# Fitting a minibinder to a DUF4325 domain

A protein surface that mixes charges, hydroxyls, exposed backbone and nonpolar side chains poses a double problem: a binder must cover the greasy groups while replacing the hydrogen bonds that polar groups lose when water leaves. The site on this target, a DUF4325 domain-containing protein from Gammaproteobacteria, offered such a mixture across its helices and loops.

Target sequence: MNDLIKNTHMNTVTLDFTSGDMADISLFTGRKNGRKAKQYFNVKNGDRFIFIANDYQVITSSYFLGLVGEELTTLLKKLNNINDLLLRVDFTQLNEVSQNECVRAIKRGLSENELLL

Starting minibinder, 93 residues: NDDGEILTILVIVDDDSGNSRFLEIITTEDLDTEYDVVYVVLHELYKNFSDFAPITEYYIFPIFNPDDPDLFTIFAIDKKTGKKYKIPVRIIR

In silico complex, binder last:
Amino acid sequence: MNDLIKNTHMNTVTLDFTSGDMADISLFTGRKNGRKAKQYFNVKNGDRFIFIANDYQVITSSYFLGLVGEELTTLLKKLNNINDLLLRVDFTQLNEVSQNECVRAIKRGLSENELLL
Amino acid sequence: NDDGEILTILVIVDDDSGNSRFLEIITTEDLDTEYDVVYVVLHELYKNFSDFAPITEYYIFPIFNPDDPDLFTIFAIDKKTGKKYKIPVRIIR
Repeated sequence: MNDLIKNTHMNTVTLDFTSGDMADISLFTGRKNGRKAKQYFNVKNGDRFIFIANDYQVITSSYFLGLVGEELTTLLKKLNNINDLLLRVDFTQLNEVSQNECVRAIKRGLSENELLL
Repeated sequence: NDDGEILTILVIVDDDSGNSRFLEIITTEDLDTEYDVVYVVLHELYKNFSDFAPITEYYIFPIFNPDDPDLFTIFAIDKKTGKKYKIPVRIIR
């Protein structure tokens, strides 16, 4: 009997603010602005999300929610645990302000969106 | 927020040397959290006044008013110099 250890494919979504047109912007704010940026970043559903930014680039909780809120909500429903979702989001390459904003977006913002659904 | 909505943010900056400055910010951005406004204000102060540093150079202590979310104060302390700022903010919708 072959007992195969399956490697689960982890679909990783990377949002890199350091390249292209985004590199010249130092403050990312507003839910509608985040939503519009989905096309620029080609945001899709995924199992892991990685945010990369220069130290001077500040990203707010409303921008995060506009950018990936739907996709994180979908992942949250799959995981059914907010702490497990936090392990799937890598914000360690963001400045401290943006890391706190990302955590705020996940803990406060997704819970509010969940209730509205 | 719809595209015709204009948000006016009135900002006073009182530093710990007794200087006061005024800044008016006009935006159509969808600023739907209190922290969006805090960071927009600090970013615009950096853009408009040479003694301000990027947002990440400050300890930031916003004091929000639950009875009037459009009137609050930001306290900011420069991490390197310790210089303190009191920044009253009023939002006109």

Nothing was tested at the bench, so all structures and effects on binding are a model's predictions. Each round altered the current lead, meaning the best design so far, and was judged against it. Residues belong to the binder unless marked as the target's.

## Round 1: position 30

Changing aspartate 30 to asparagine, in a loop, was predicted to be tolerated, and the starting design remained the current lead. Either residue lay against target Lys32 and made a backbone-to-backbone hydrogen bond with target Arg31. That bond needs no side-chain charge, which may explain the indifference.

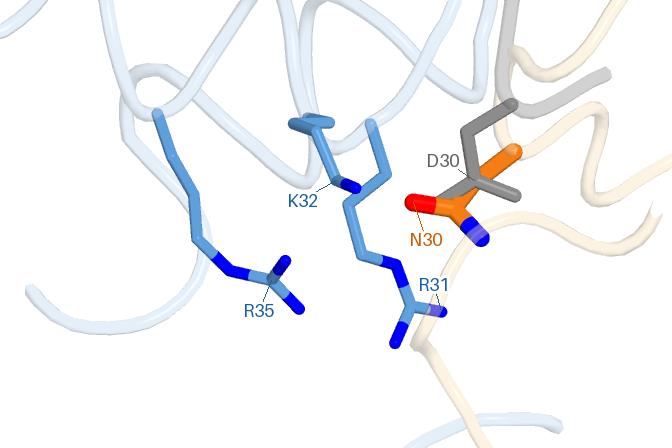
Aspartate 30 to asparagine, with the old side chain in gray, the new one in orange, and target Arg31, Lys32 and Arg35 in blue. Here and below, any dashes link polar atoms that lie close in one sampled model; the text counts only contacts that most of the models share.

## Round 2: positions 35 and 55

Tyrosine 35 to aspartate, with isoleucine 55 to phenylalanine, was predicted to be severely damaging. Tyr35, in the first helix, had rested on target Arg104, and loop residue Ile55 on target Val58. The variant could not be placed reliably on the target, and the blame could not be divided between its changes.

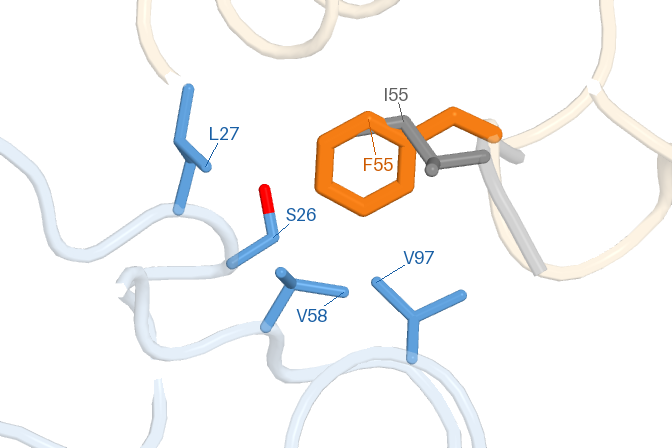
Isoleucine 55 to phenylalanine, with target Ser26, Leu27, Val58 and Val97.

## Round 3: position 40

With valine 40 changed to tyrosine, the design was expected to be a much stronger binder and became the current lead. From the first helix, valine had scarcely reached target Leu27 and Thr29, whereas tyrosine packed against that leucine. The larger ring probably covered nonpolar surface that valine had left exposed.

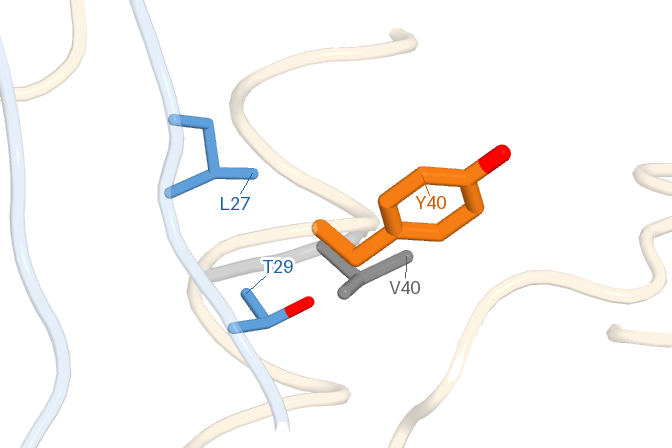
Valine 40 to tyrosine, beside target Leu27 and Thr29.

## Round 4: positions 2 and 34

Aspartate 2 to proline and glutamate 34 to leucine were together predicted to be advantageous, and both were carried forward. Position 2 only grazed target Lys36, before and after. In the first helix, Glu34 had lacked a lasting partner, but Leu34 met target Leu115 through both packing and a backbone hydrogen bond. Nearby, Asp32 and Val37 gained contacts with target Leu117, suggesting that a less polar surface helped the target's leucine-rich tail settle.

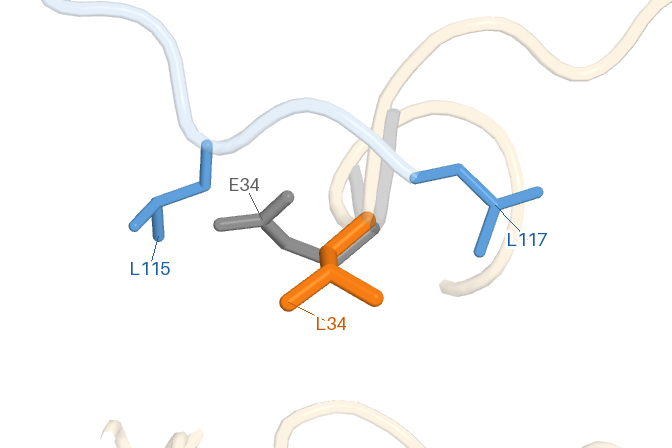
Glutamate 34 to leucine, with target Leu115 and Leu117.

## Round 5: position 55

Shortening isoleucine 55 to valine was expected to give a much weaker binder. Isoleucine had packed against target Val58, which valine hardly reached. Both side chains are nonpolar and beta-branched, differing by a single methylene, so the likely problem was reach.

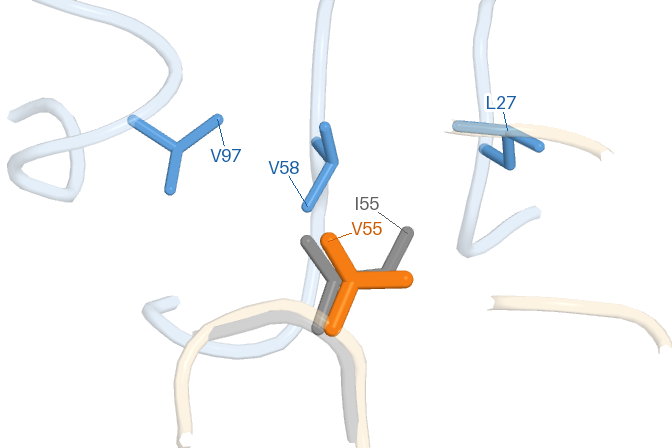
Isoleucine 55 to valine, near target Leu27, Val58 and Val97.

## Round 6: positions 34, 36 and 37

Leucine 34 to isoleucine, aspartate 36 to tyrosine and valine 37 to lysine were jointly predicted to be very damaging. No dependable bound arrangement emerged. In the current lead, Asp36 hydrogen-bonded from the first helix to target Thr60, Ser62 and the Gly30 backbone, while Leu34 and Val37 held the target's tail. A bulky ring in that polar niche or a charge beside target Leu117 could each have contributed.

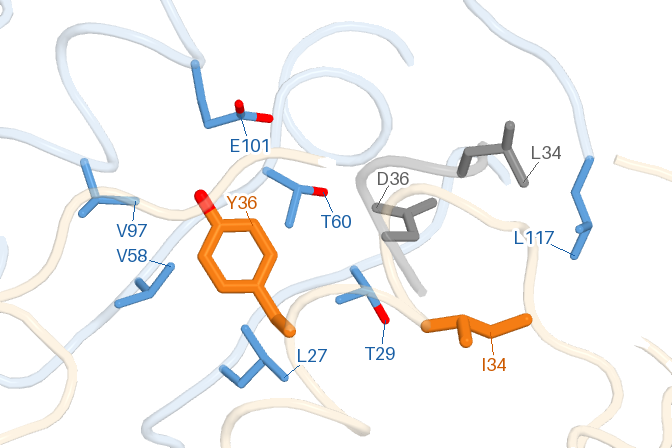
Aspartate 36 to tyrosine and leucine 34 to isoleucine, laid onto the earlier design's pose, with target residues including Thr29, Thr60 and Leu117.

## Round 7: positions 33, 35 and 56

Threonine 33 to aspartate, tyrosine 35 to arginine and threonine 56 to serine were predicted to be tolerated as a set, but were not kept. Arg35 formed a salt bridge with target Glu101, at the price of sitting near the like charge of target Arg104. Position 33 traded packing on the target's tail for a hydrogen bond to target Ser62, and backbone bonds from Asp32 and Leu34 to that tail disappeared. Ser56 still touched target Asn95. Gains and losses plausibly cancelled.

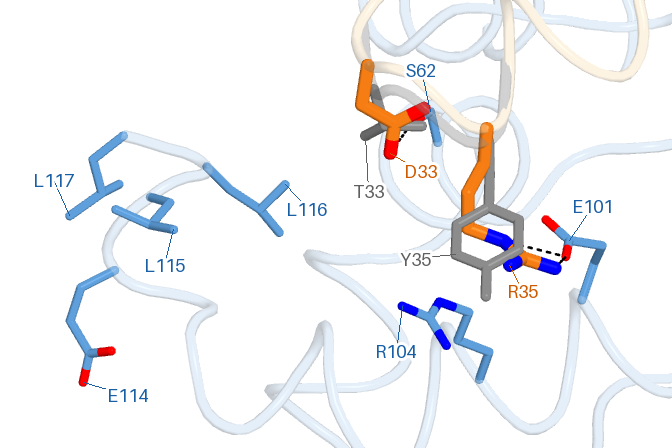
Threonine 33 to aspartate and tyrosine 35 to arginine, with target residues including Ser62, Glu101, Arg104 and Leu115.

## Round 8: positions 30 and 56

Pairing aspartate 30 to asparagine with threonine 56 to proline left predicted binding about level, so the current lead stood. Asp30 by now hydrogen-bonded to the backbone of target Arg31, Lys32 and Asn33, and the similarly shaped asparagine did likewise. Loop position 56 shifted from target Asn95 to target Val58. Asp32 lost its salt bridge to target Arg31 without evident net cost.

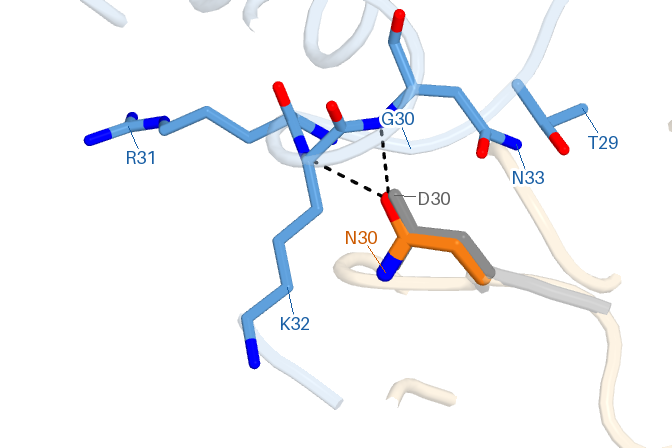
Aspartate 30 to asparagine, beside the target stretch from Thr29 to Asn33.

## Round 9: positions 39, 61 and 72

A variant combining tyrosine 39 to phenylalanine, phenylalanine 61 to aspartate and phenylalanine 72 to isoleucine was expected to be a stronger binder, and took over as the current lead. In the first helix, Phe39 kept the ring's packing on target Thr60, Val97 and Glu101 while giving up the hydrogen bond to that glutamate. Tyr35 gained a hydrogen bond to target Arg104, and Leu34 reached target Leu117. Strand positions 61 and 72 had no persistent target contact before or after, and no single change could be credited.

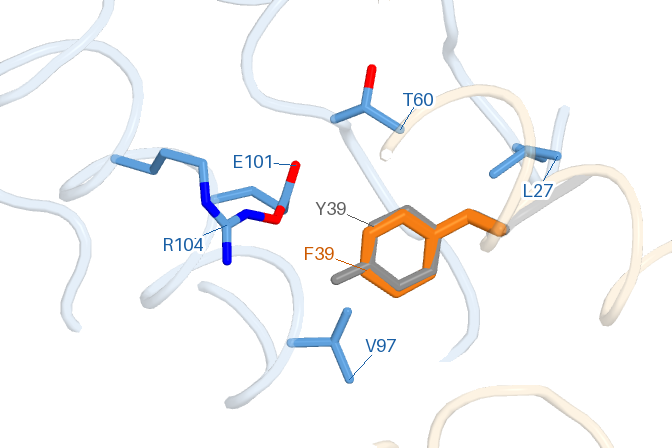
Tyrosine 39 to phenylalanine, among target Leu27, Thr60, Val97, Glu101 and Arg104.

## Round 10: position 30

Aspartate 30 to histidine was predicted to be highly damaging. The residue's own backbone bonds survived, but its side-chain hydrogen bonds to the backbone of target Arg31, Lys32 and Asn33 vanished. Small oxygen acceptors suit the exposed amides at the start of a helix, and an imidazole ring probably could not fit the same way. The Asp32 salt bridge also went, although that loss had been tolerated in round 8.

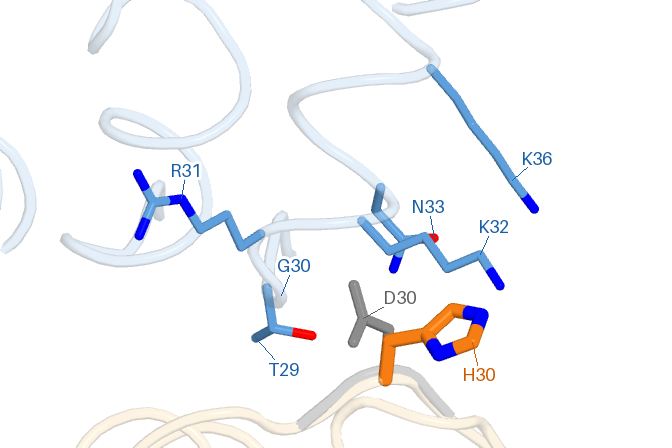
Aspartate 30 to histidine, with target Thr29 through Asn33 and Lys36.

## Round 11: position 30

A weaker binder was expected from changing aspartate 30 to glutamine. Glutamine still lay against target Lys32 and Asn33, but lost the side-chain bonds to the target backbone and its contacts with target Gly30. Since asparagine carries the same amide and had been tolerated, the extra length was the probable fault.

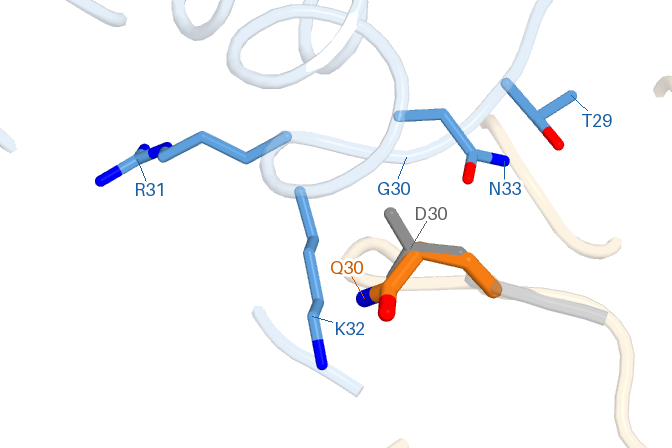
Aspartate 30 to glutamine, alongside target Thr29 through Asn33.

## Round 12: positions 7 and 64

Leucine 7 to methionine, together with phenylalanine 64 to serine, was predicted to be strongly damaging. These strand residues had packed on target Leu117 and Leu115, respectively, and neither replacement held a lasting contact. Asp32 also lost its backbone bond to target Leu117. The target's tail had apparently been deprived of part of its nonpolar bed.

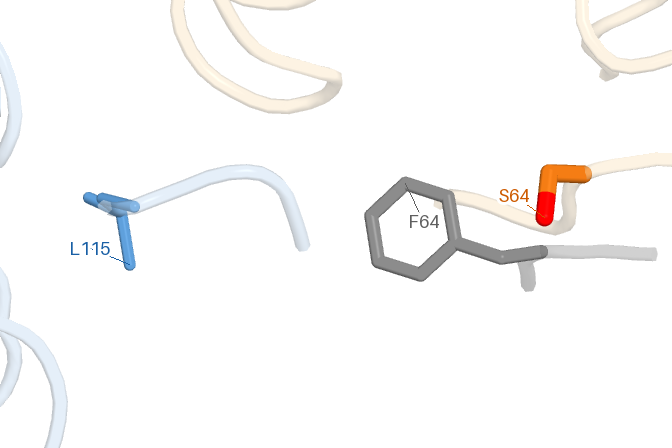
Phenylalanine 64 to serine, with target Leu115.

## Round 13: positions 3, 36 and 55

The design carrying aspartate 3 to tryptophan, aspartate 36 to glutamine and isoleucine 55 to phenylalanine was expected to be a far weaker binder. Its placement on the target was uncertain. Previously, loop residue Asp3 had paired with target Lys32, Asp36 had filled its polar niche, and Ile55 had touched target Val58 and Val97. Every replacement was larger, making crowding one possible cause.

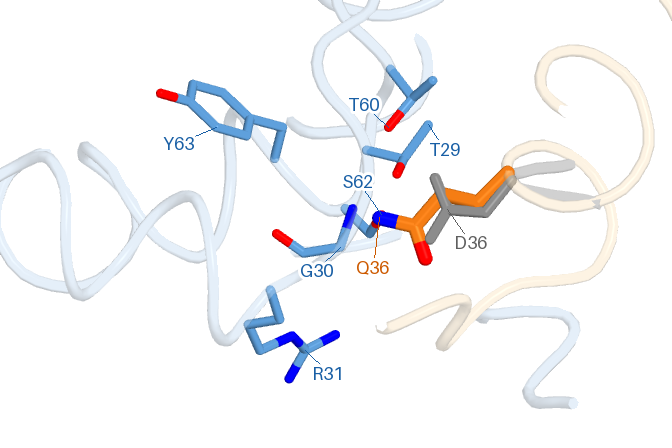
Aspartate 36 to glutamine, laid onto the earlier design's pose, with target residues including Gly30, Thr60 and Ser62.

## Round 14: position 2

Returning proline 2 to aspartate was predicted to be neutral, and the current lead kept its proline. Either residue merely brushed target Lys32. By inference, the advantage in round 4 had come mainly from Leu34.

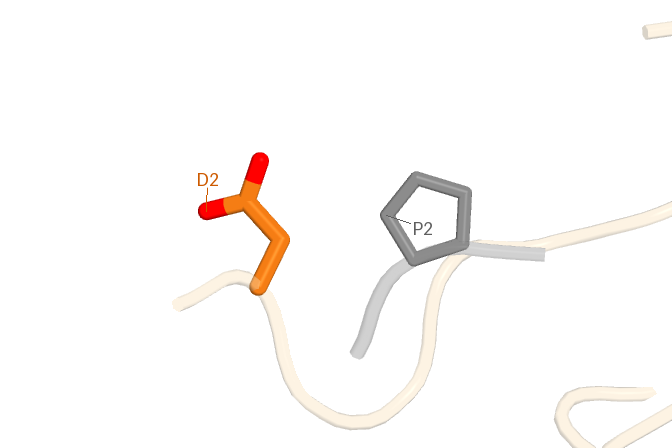
Proline 2 to aspartate, with the old binder laid onto the new pose and no target residue near enough to draw.

## Round 15: positions 35, 36 and 55

Taken together, tyrosine 35 to leucine, aspartate 36 to alanine and isoleucine 55 to valine were predicted to be severely damaging. No trustworthy complex resulted. Leucine cannot make tyrosine's hydrogen bond to target Arg104, nor alanine those of aspartate to target Thr60 and Ser62. However, Val55 had been very costly alone, so the share of the other changes stayed unknown.

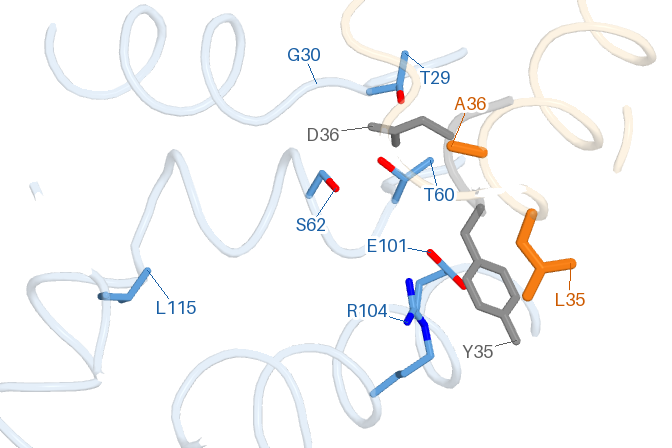
Aspartate 36 to alanine and tyrosine 35 to leucine, with target residues including Thr60, Ser62, Arg104 and Leu115.

## Round 16: positions 40 and 43

Tyrosine 40 to isoleucine plus histidine 43 to phenylalanine was expected to yield a much weaker binder. Both original helix residues had leaned on target Leu27. Phe43 still did, but Ile40 only skimmed it, and Leu31 parted from target Thr29. Lost reach at position 40 would agree with round 3, though an effect of Phe43 could not be excluded.

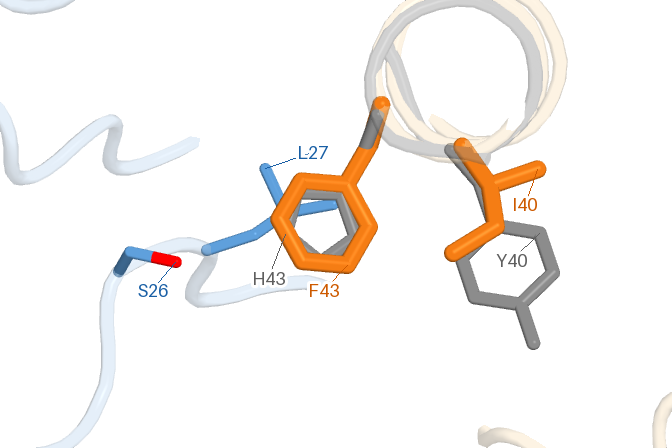
Histidine 43 to phenylalanine and tyrosine 40 to isoleucine, beside target Ser26 and Leu27.

## Round 17: positions 35, 40 and 55

The combination of tyrosine 35 to tryptophan, tyrosine 40 to valine and isoleucine 55 to tyrosine was predicted to be very damaging. The modelled complex was too uncertain to reveal new contacts. Valine reversed the favorable change beside target Leu27, while the bigger rings may have crowded target Arg104 and Val58.

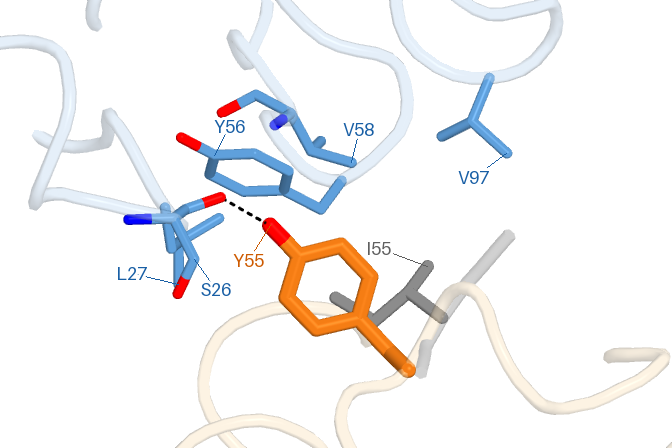
Isoleucine 55 to tyrosine, among target Ser26, Leu27, Tyr56, Val58 and Val97.

## Round 18: positions 36 and 64

Changing aspartate 36 to proline and phenylalanine 64 to aspartate was expected to produce a far weaker binder. No convincing binding geometry was found. Proline lacks the carboxylate that had engaged target Thr60 and Ser62, and it can distort a helix. Asp64 put a charge where a ring had met target Leu115. Either could have been responsible.

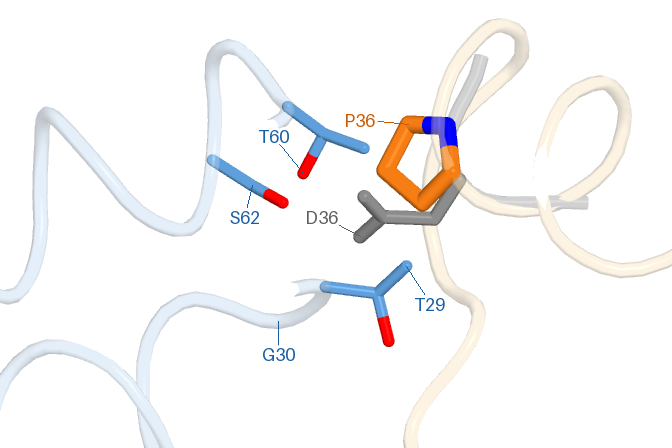
Aspartate 36 to proline, laid onto the earlier design's pose, with target Thr29, Gly30, Thr60 and Ser62.

## Round 19: positions 1, 29 and 93

Asparagine 1 to glutamate, glutamate 29 to serine and arginine 93 to valine, all in loops, were collectively predicted to be damaging. Asn1 had been marginal, but Glu29 had hydrogen-bonded to target Asn33, and Arg93 had packed on target Leu117 and bonded to its backbone. None of the replacements engaged the target steadily, and Leu34 let go of target Leu115. A looser hold on the tail may have contributed.

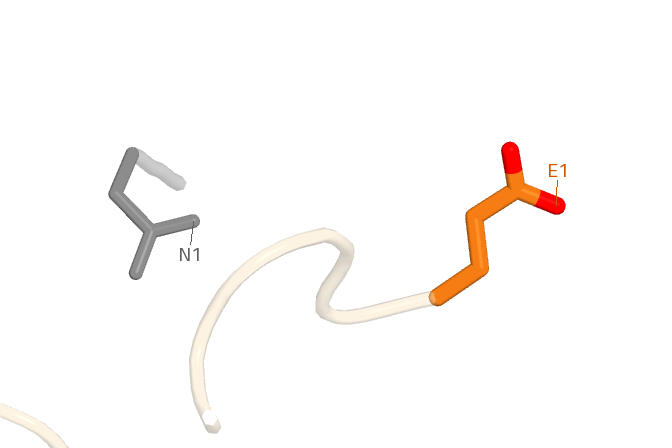
Asparagine 1 to glutamate, with the old binder laid onto the new pose and no target residue within drawing range.

## What this target wants from a binder

The best design overall came from round 9 and was expected to be a much stronger binder than the start. It carried Pro2, Leu34, Phe39, Tyr40, Asp61 and Ile72 in place of the original residues.

Final sequence: NPDGEILTILVIVDDDSGNSRFLEIITTEDLDTLYDVVFYVLHELYKNFSDFAPITEYYIDPIFNPDDPDLITIFAIDKKTGKKYKIPVRIIR

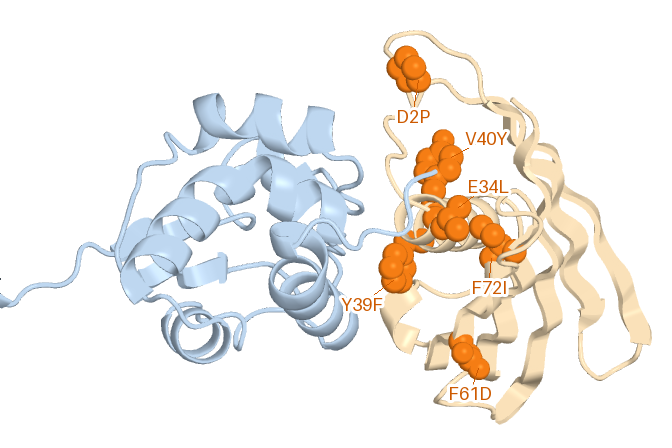
The whole final complex, with the target pale blue, the binder pale orange, and side chains that differ from the start as orange spheres.

The predictions favored side chains long enough to cover the target's nonpolar patches: tyrosine at 40 against target Leu27, and isoleucine at 55 against target Val58 and Val97. They also favored a hydrophobic bed for target Leu115 and Leu117, built from Leu7, Leu34, Val37 and Phe64, although that evidence came from combined changes. The ring at 39 needed no hydroxyl.

At the polar positions, the predictions favored short hydrogen-bond acceptors: aspartate or asparagine at 30 for the target's exposed backbone, and probably aspartate at 36 for target Thr60 and Ser62, though that position was never changed alone. Positions 2 and 56 appeared more forgiving.

The predictions argued against histidine or glutamine at 30 and valine at 40 or 55. Less directly, they discouraged aromatic rings at 55 and polar replacements in the hydrophobic bed beneath the target's tail.